# Substitutions in a minibinder against an Asn/Gln amidotransferase domain-containing protein

The surface covered by the binder was a largely helical patch of leucine, isoleucine, phenylalanine and methionine side chains, bordered by loops and a few charged residues. It belonged to an Asn/Gln amidotransferase domain-containing protein from the Cyanobacteriota/Melainabacteria group, and the sequence used may represent just one domain.

Target sequence: MRTQIRKKEWSPAREIMPLILGKELGDDLSEKEISKLELFEAGLKNGIKKDDTIEAAVTKIVKLALAAEFGPSLVKAQGAAQMVATITRAIMGDAKLRKQALIIIDRLSNE

Starting minibinder, 89 residues: NEAERAKNSLRYILMREDVSIFANMLEELEKDENAKEEAVEKLANLVEMILEKKEDFGEEYKEKIKILEKTLKELRKLLKKLRKKAKKQ

The predicted pose of the binder on its target:
Amino acid sequence: MRTQIRKKEWSPAREIMPLILGKELGDDLSEKEISKLELFEAGLKNGIKKDDTIEAAVTKIVKLALAAEFGPSLVKAQGAAQMVATITRAIMGDAKLRKQALIIIDRLSNE
Amino acid sequence: NEAERAKNSLRYILMREDVSIFANMLEELEKDENAKEEAVEKLANLVEMILEKKEDFGEEYKEKIKILEKTLKELRKLLKKLRKKAKKQ
Repeated sequence: MRTQIRKKEWSPAREIMPLILGKELGDDLSEKEISKLELFEAGLKNGIKKDDTIEAAVTKIVKLALAAEFGPSLVKAQGAAQMVATITRAIMGDAKLRKQALIIIDRLSNE
Repeated sequence: NEAERAKNSLRYILMREDVSIFANMLEELEKDENAKEEAVEKLANLVEMILEKKEDFGEEYKEKIKILEKTLKELRKLLKKLRKKAKKQ
């Protein structure tokens, strides 16, 4: 089954990951980049719940993005919760980022 | 545009907030008897990613960049210590 990532269609992962990486994703992604995005996408669809608060959902998104890009051991490390919380607070406190997060969470919740 | 997206990236979010979180994580990893080599390596990789584009930051971030560079140096030292300890066991 072809994923949205491989179809070059809009997907939550394609929208969120450039935010974290600080650069746009091209049209021709390497297999390594596709694998990271598909792992992140799967985590989003399985992990974000309809009844999550916005803050809880953003926390999960941040954890999933860091784990997909850098590996799960980073987010499991001692002290990582403070790093995740700091990033979460920055997203929630920035009106543009908060609005982007709300849109993505709404789309994920309405499958 | 690309410039505005770069300003909203993880690099700019963390630089606007407080880079001391990386030093705090290093301190916690140094205290942790069960610290994983992989976790130290991945934290170093994250700090390296931020510093790859350090020239994109303005002069107002110069001190924060110095903090990150020091933290990376100490992370690399810790990584070497953990690798050496693993070989002696």

Every gain, loss or lack of change described here was estimated by computer, as was every structure, and none was measured. Each mutant carried a single binder substitution, made in the best design so far and compared with it.

1. The substitution p.Ser9Pro was worth a look, because it was predicted to impair binding. Binder Ser9, in the loop between the first two helices, had rested against target Gly22, whereas the mutant could not be placed reliably on the target. Proline restricts the backbone and may have distorted this turn. Serine was retained.

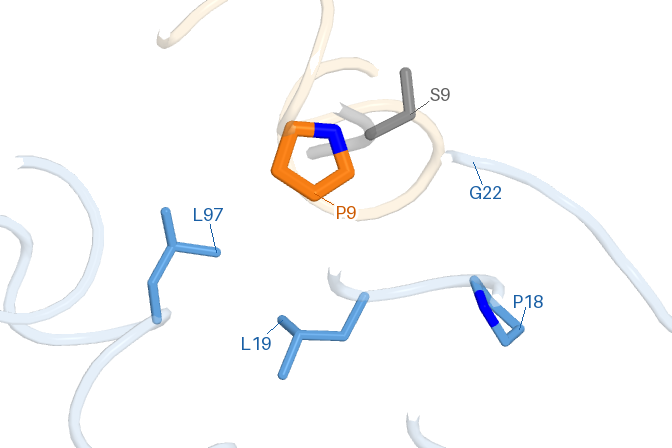
Binder p.Ser9Pro, with the old side chain in gray, the new one in orange, and target Pro18, Leu19, Gly22 and Leu97 in blue. Dashes in these pictures mark polar contacts in a single prediction; only those that persist from model to model count as bonds in the text.

2. What p.Met25Glu produced was far weaker predicted binding. From the binder's third helix, Met25 had lain against target Gly79, Ala80 and Met83. No dependable model of the complex emerged with glutamate, plausibly because a charge is costly to bury against such a nonpolar surface. Methionine stayed.

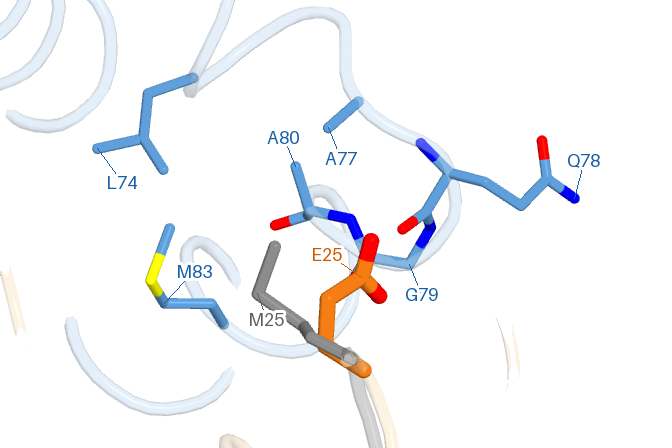
Binder p.Met25Glu, overlaid on the earlier design's pose, with target Gly79, Ala80 and Met83.

3. When p.Met49Phe was made in the binder's fourth helix, predicted binding went up. Methionine had touched only target Phe70, while phenylalanine kept that contact and also reached target Leu21. The broad ring probably covered this hydrophobic area more fully, and the mutant became the best design so far.

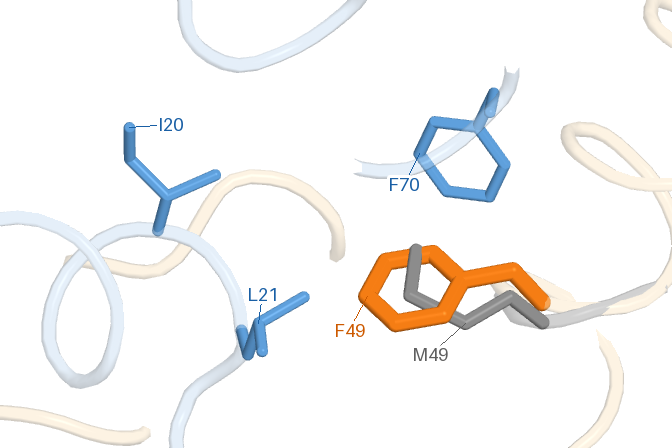
Binder p.Met49Phe beside target Ile20, Leu21 and Phe70.

4. In the model, p.Ile21Val rendered the binder no more or less sticky toward the target. Ile21, on the binder's third helix, had met target Met83 and Thr86, and valine met Gln82 and Met83. A slightly smaller branched, nonpolar side chain apparently served about as well, but with no clear gain, isoleucine was kept.

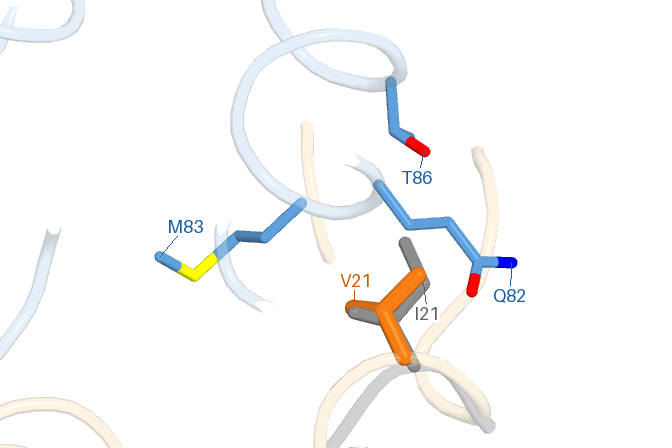
Binder p.Ile21Val beside target Gln82, Met83 and Thr86.

5. In terms of computed binding, p.Leu46Ile was a large step backward from the best design so far. Leu46, on the binder's fourth helix, had nestled among target Phe70, Leu74 and Met83, and the mutant had no convincing bound arrangement. Isoleucine matches leucine in size but branches closer to the backbone, so shape seemed to matter here as well as hydrophobicity. Leucine remained.

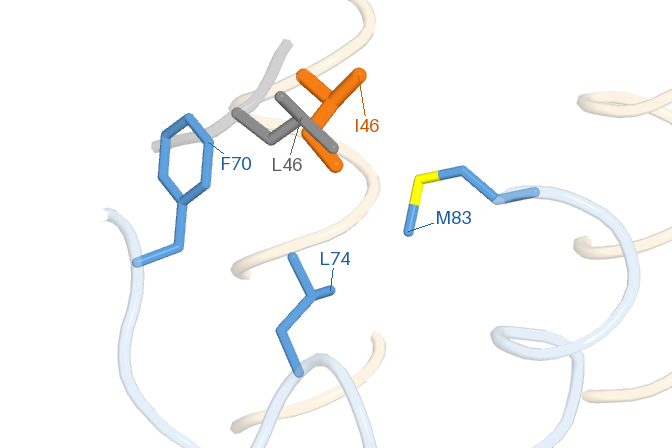
Binder p.Leu46Ile with target Phe70, Leu74 and Met83.

6. With p.Arg16Val, the calculations suggested, binding would probably be severely compromised. Arg16, on the binder's second helix, had formed a salt bridge with target Asp94 in the starting design, but in the best design so far it merely grazed target Ala90. That slight contact did not explain why the mutant's placement became uncertain. Lost charge attraction or valine's poor fit to helices might have contributed, and arginine was kept.

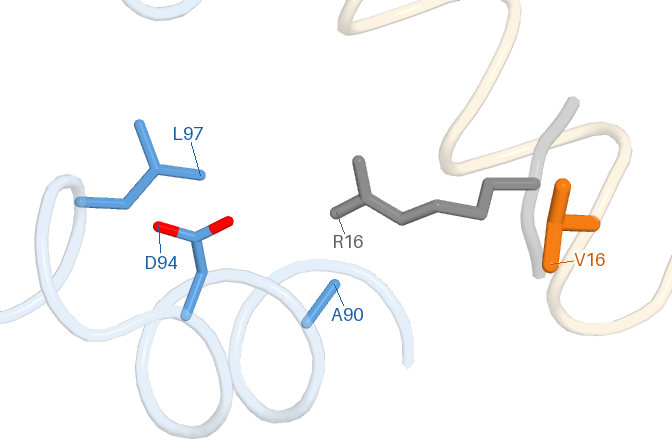
Binder p.Arg16Val with target Ala90, Asp94 and Leu97.

7. The substitution p.Ile21Thr deserved attention, because it greatly impaired predicted binding. Binder Ile21 had leaned on target Met83 and Thr86, and threonine gave no trustworthy complex. Threonine resembles the tolerated valine with a hydroxyl in place of a methyl group, which pointed to polarity as the likely problem. The mutant was set aside.

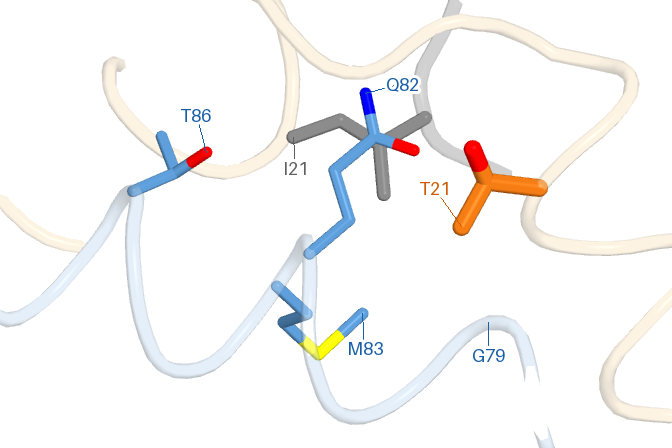
Binder p.Ile21Thr near target Gly79, Gln82, Met83 and Thr86.

8. What p.Phe49Tyr produced, where the target was concerned, was essentially unaltered computed binding. Tyrosine preserved the ring's contacts with target Leu21 and Phe70 and added a hydrogen bond to the Leu21 backbone. Elsewhere, binder Leu10 picked up target Leu66. The new bond may only have repaid the cost of taking the hydroxyl out of water, and phenylalanine was carried forward.

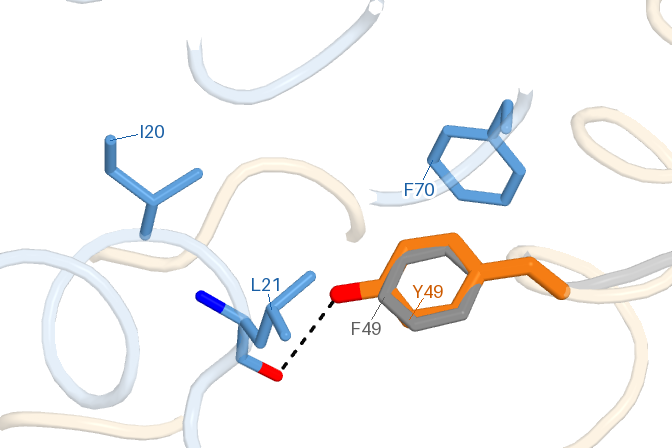
Binder p.Phe49Tyr near target Ile20, Leu21 and Phe70.

9. When p.Ser9Asp was introduced, modelled binding went down. Binder Ser9 had by now only brushed the target stretch from Leu19 to Gly22, and aspartate settled against Gly22. Binder Leu10 lost its backbone hydrogen bond with target Ile20, while binder Glu17 and Lys42 parted from target Ala90 and Leu74, respectively. Binder Glu4 also came near the like charge of target Asp94. These scattered changes suggested that the loop substitution had shifted the binder's seating, and it was dropped.

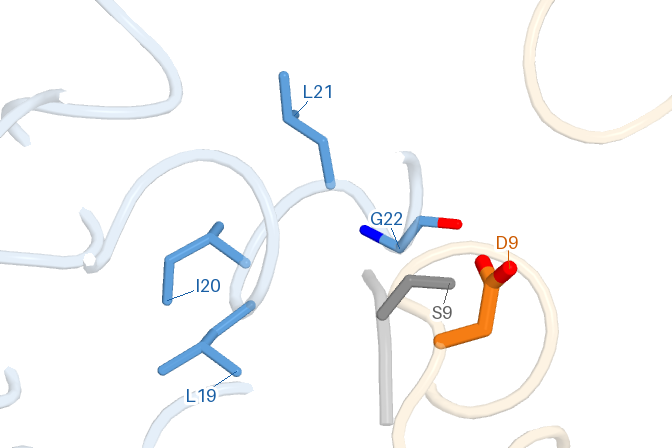
Binder p.Ser9Asp alongside target Leu19, Ile20, Leu21 and Gly22.

10. As modelled, p.Glu28Asn rendered the binder stickier toward the target. At this position on the third helix, both glutamate and asparagine lay against target Gln78, and farther away binder Leu10 gained contact with target Leu66. A shorter, neutral amide may have suited the glutamine better, although the local contacts offered no clear explanation. This mutant became the best design so far.

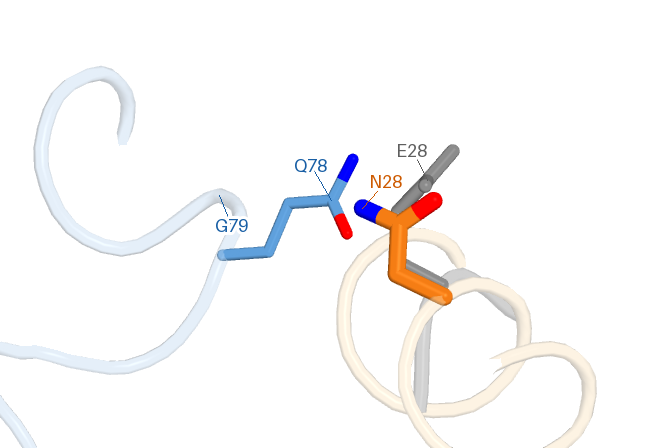
Binder p.Glu28Asn beside target Gln78 and Gly79.

11. In terms of predicted binding, p.Ser9Pro, now tried alongside binder Phe49 and Asn28, was a long step backward. Serine had skimmed target Leu19 through Gly22, whereas proline pressed on Leu19. The binder's first helix lost the salt bridges from its Glu4 to target Lys96 and from its Arg5 to target Glu24, along with the packing between the latter pair. A stiffened loop may have pulled that helix out of position, and serine again stayed.

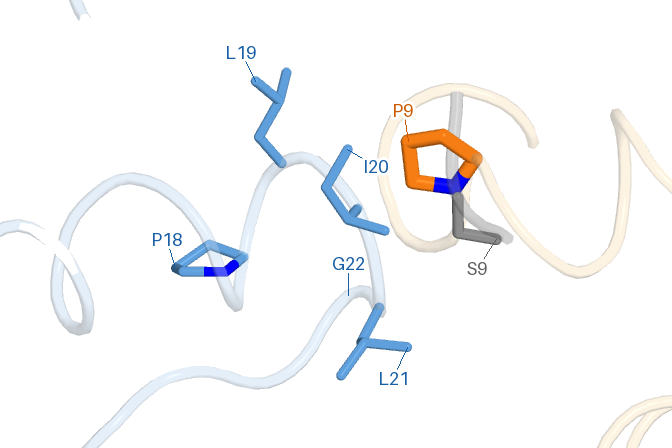
Binder p.Ser9Pro with the target stretch from Pro18 to Gly22.

12. With p.Leu46Met, binding was expected to be badly compromised. Methionine kept leucine's contacts with target Phe70 and Met83 but exchanged Leu74 for Leu66. Binder Arg5, Leu10 and Ile13 also lost their packing against target Glu24, Leu66 and Ile87, respectively. As with isoleucine, another hydrophobic side chain seemed unable to reproduce the fit of leucine, which was retained.

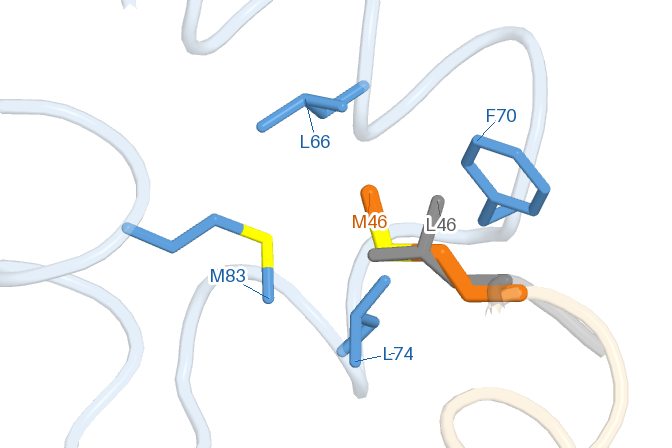
Binder p.Leu46Met among target Leu66, Phe70, Leu74 and Met83.

13. The substitution p.Lys42Tyr merited a look, because it sharply impaired computed binding. Lys42, on the binder's fourth helix, had stretched along target Phe70 and Leu74, but the mutant could not be positioned with any certainty. A bulky, rigid ring may have been hard to accommodate there. The substitution was not kept.

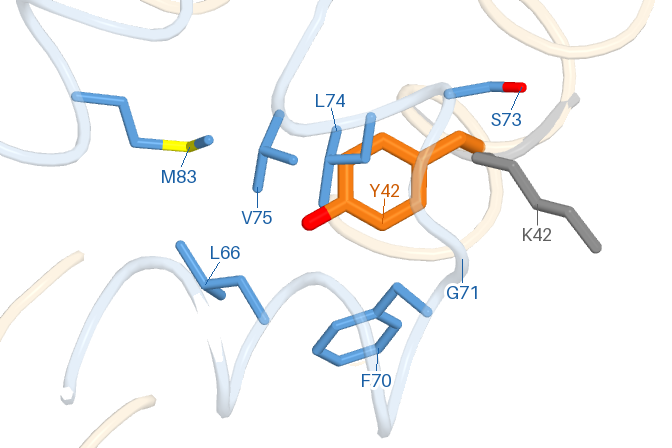
Binder p.Lys42Tyr, overlaid on the earlier design's pose, with target Phe70, Gly71, Ser73 and Leu74.

14. What p.Ile21His produced was much weaker modelled binding. Isoleucine's contacts with target Met83 and Thr86 gave way to an ill-defined complex. Histidine is both more polar and differently shaped, so together with the valine and threonine mutants it suggested a need for a compact, nonpolar side chain. Binder Ile21 remained.

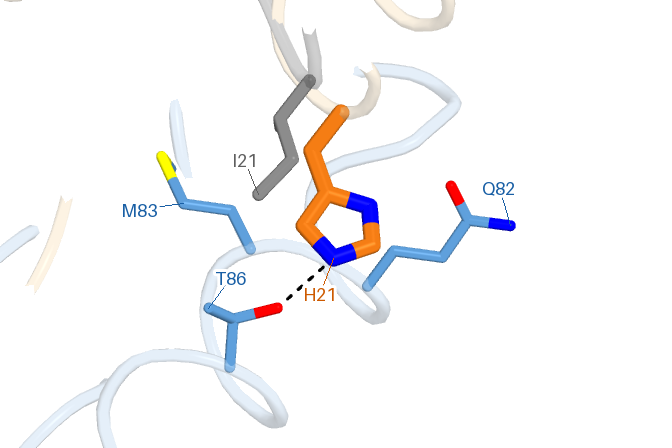
Binder p.Ile21His near target Gln82, Met83 and Thr86.

15. When p.Asn28Ser was made, predicted binding fell. Serine still touched target Gln78, as asparagine had. Elsewhere, binder Met25 gained contact with target Met83 while binder Phe22 lost it, and binder Arg5 no longer lay against target Glu24. Serine may have been too small to hold the same seating, though the contacts left the cause unclear. Asparagine was kept.

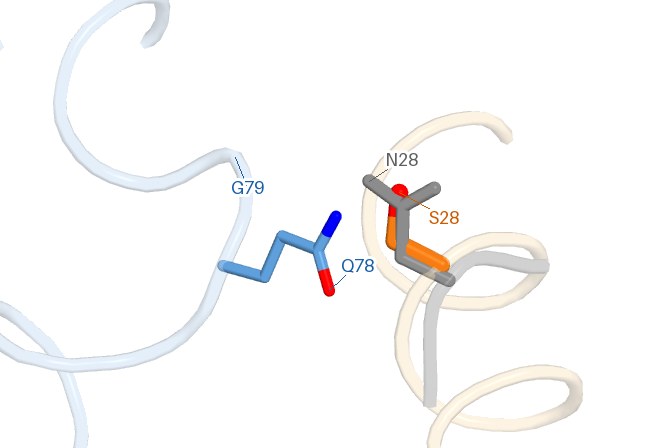
Binder p.Asn28Ser with target Gln78 and Gly79.

16. In the prediction, p.Lys42Asp rendered the binder stickier toward the target. Aspartate retained lysine's contacts with target Phe70 and Leu74, added Gly71, and formed hydrogen bonds to the backbone of Ser73 and Leu74. Those two residues lay near the start of a target helix, where exposed backbone NH groups generally welcome a short, negatively charged side chain. This capping probably outweighed the lost contact between binder Glu38 and target Ser73, and the substitution was kept.

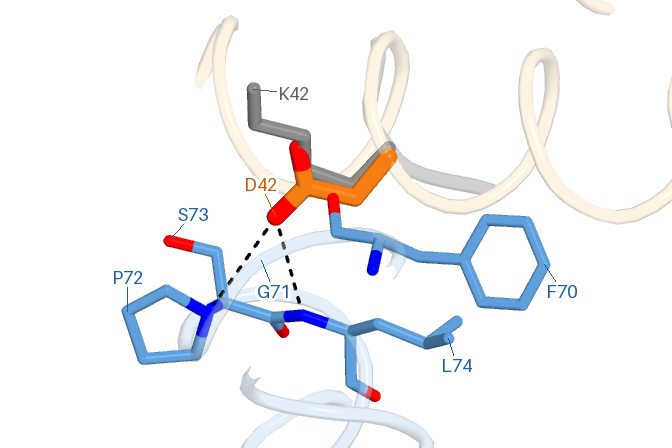
Binder p.Lys42Asp with target Phe70, Gly71, Pro72, Ser73 and Leu74.

The best design overall combined p.Glu28Asn, p.Lys42Asp and p.Met49Phe. Its predicted binding was far better than that of the starting design, and its interface was modelled with confidence.

Final sequence: NEAERAKNSLRYILMREDVSIFANMLENLEKDENAKEEAVEDLANLVEFILEKKEDFGEEYKEKIKILEKTLKELRKLLKKLRKKAKKQ

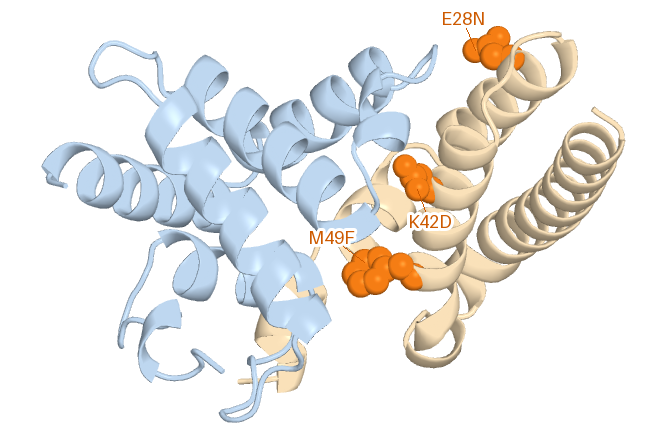
The whole final complex, with the target in pale blue, the binder in pale orange, and binder Asn28, Asp42 and Phe49 as orange spheres.

The predictions favored a closely fitted hydrophobic center. Binder Leu46 sat among target Phe70, Leu74 and Met83, and an aromatic ring at binder position 49 spanned target Leu21 and Phe70. Isoleucine or valine suited binder position 21 beside target Met83, while binder Met25 covered target Gly79 and Ala80. Binder Leu10, Ile13 and Leu14 gathered around target Ile87, although they were never varied.

Around that center, the predictions favored aspartate at binder position 42 to meet the backbone of target Ser73 and Leu74, asparagine at binder position 28 beside target Gln78, and keeping binder Ser9 and Arg16. The binder residues they argued against were proline or aspartate at position 9, valine at 16, threonine or histidine at 21, glutamate at 25, serine at 28, tyrosine at 42, and even isoleucine or methionine at 46.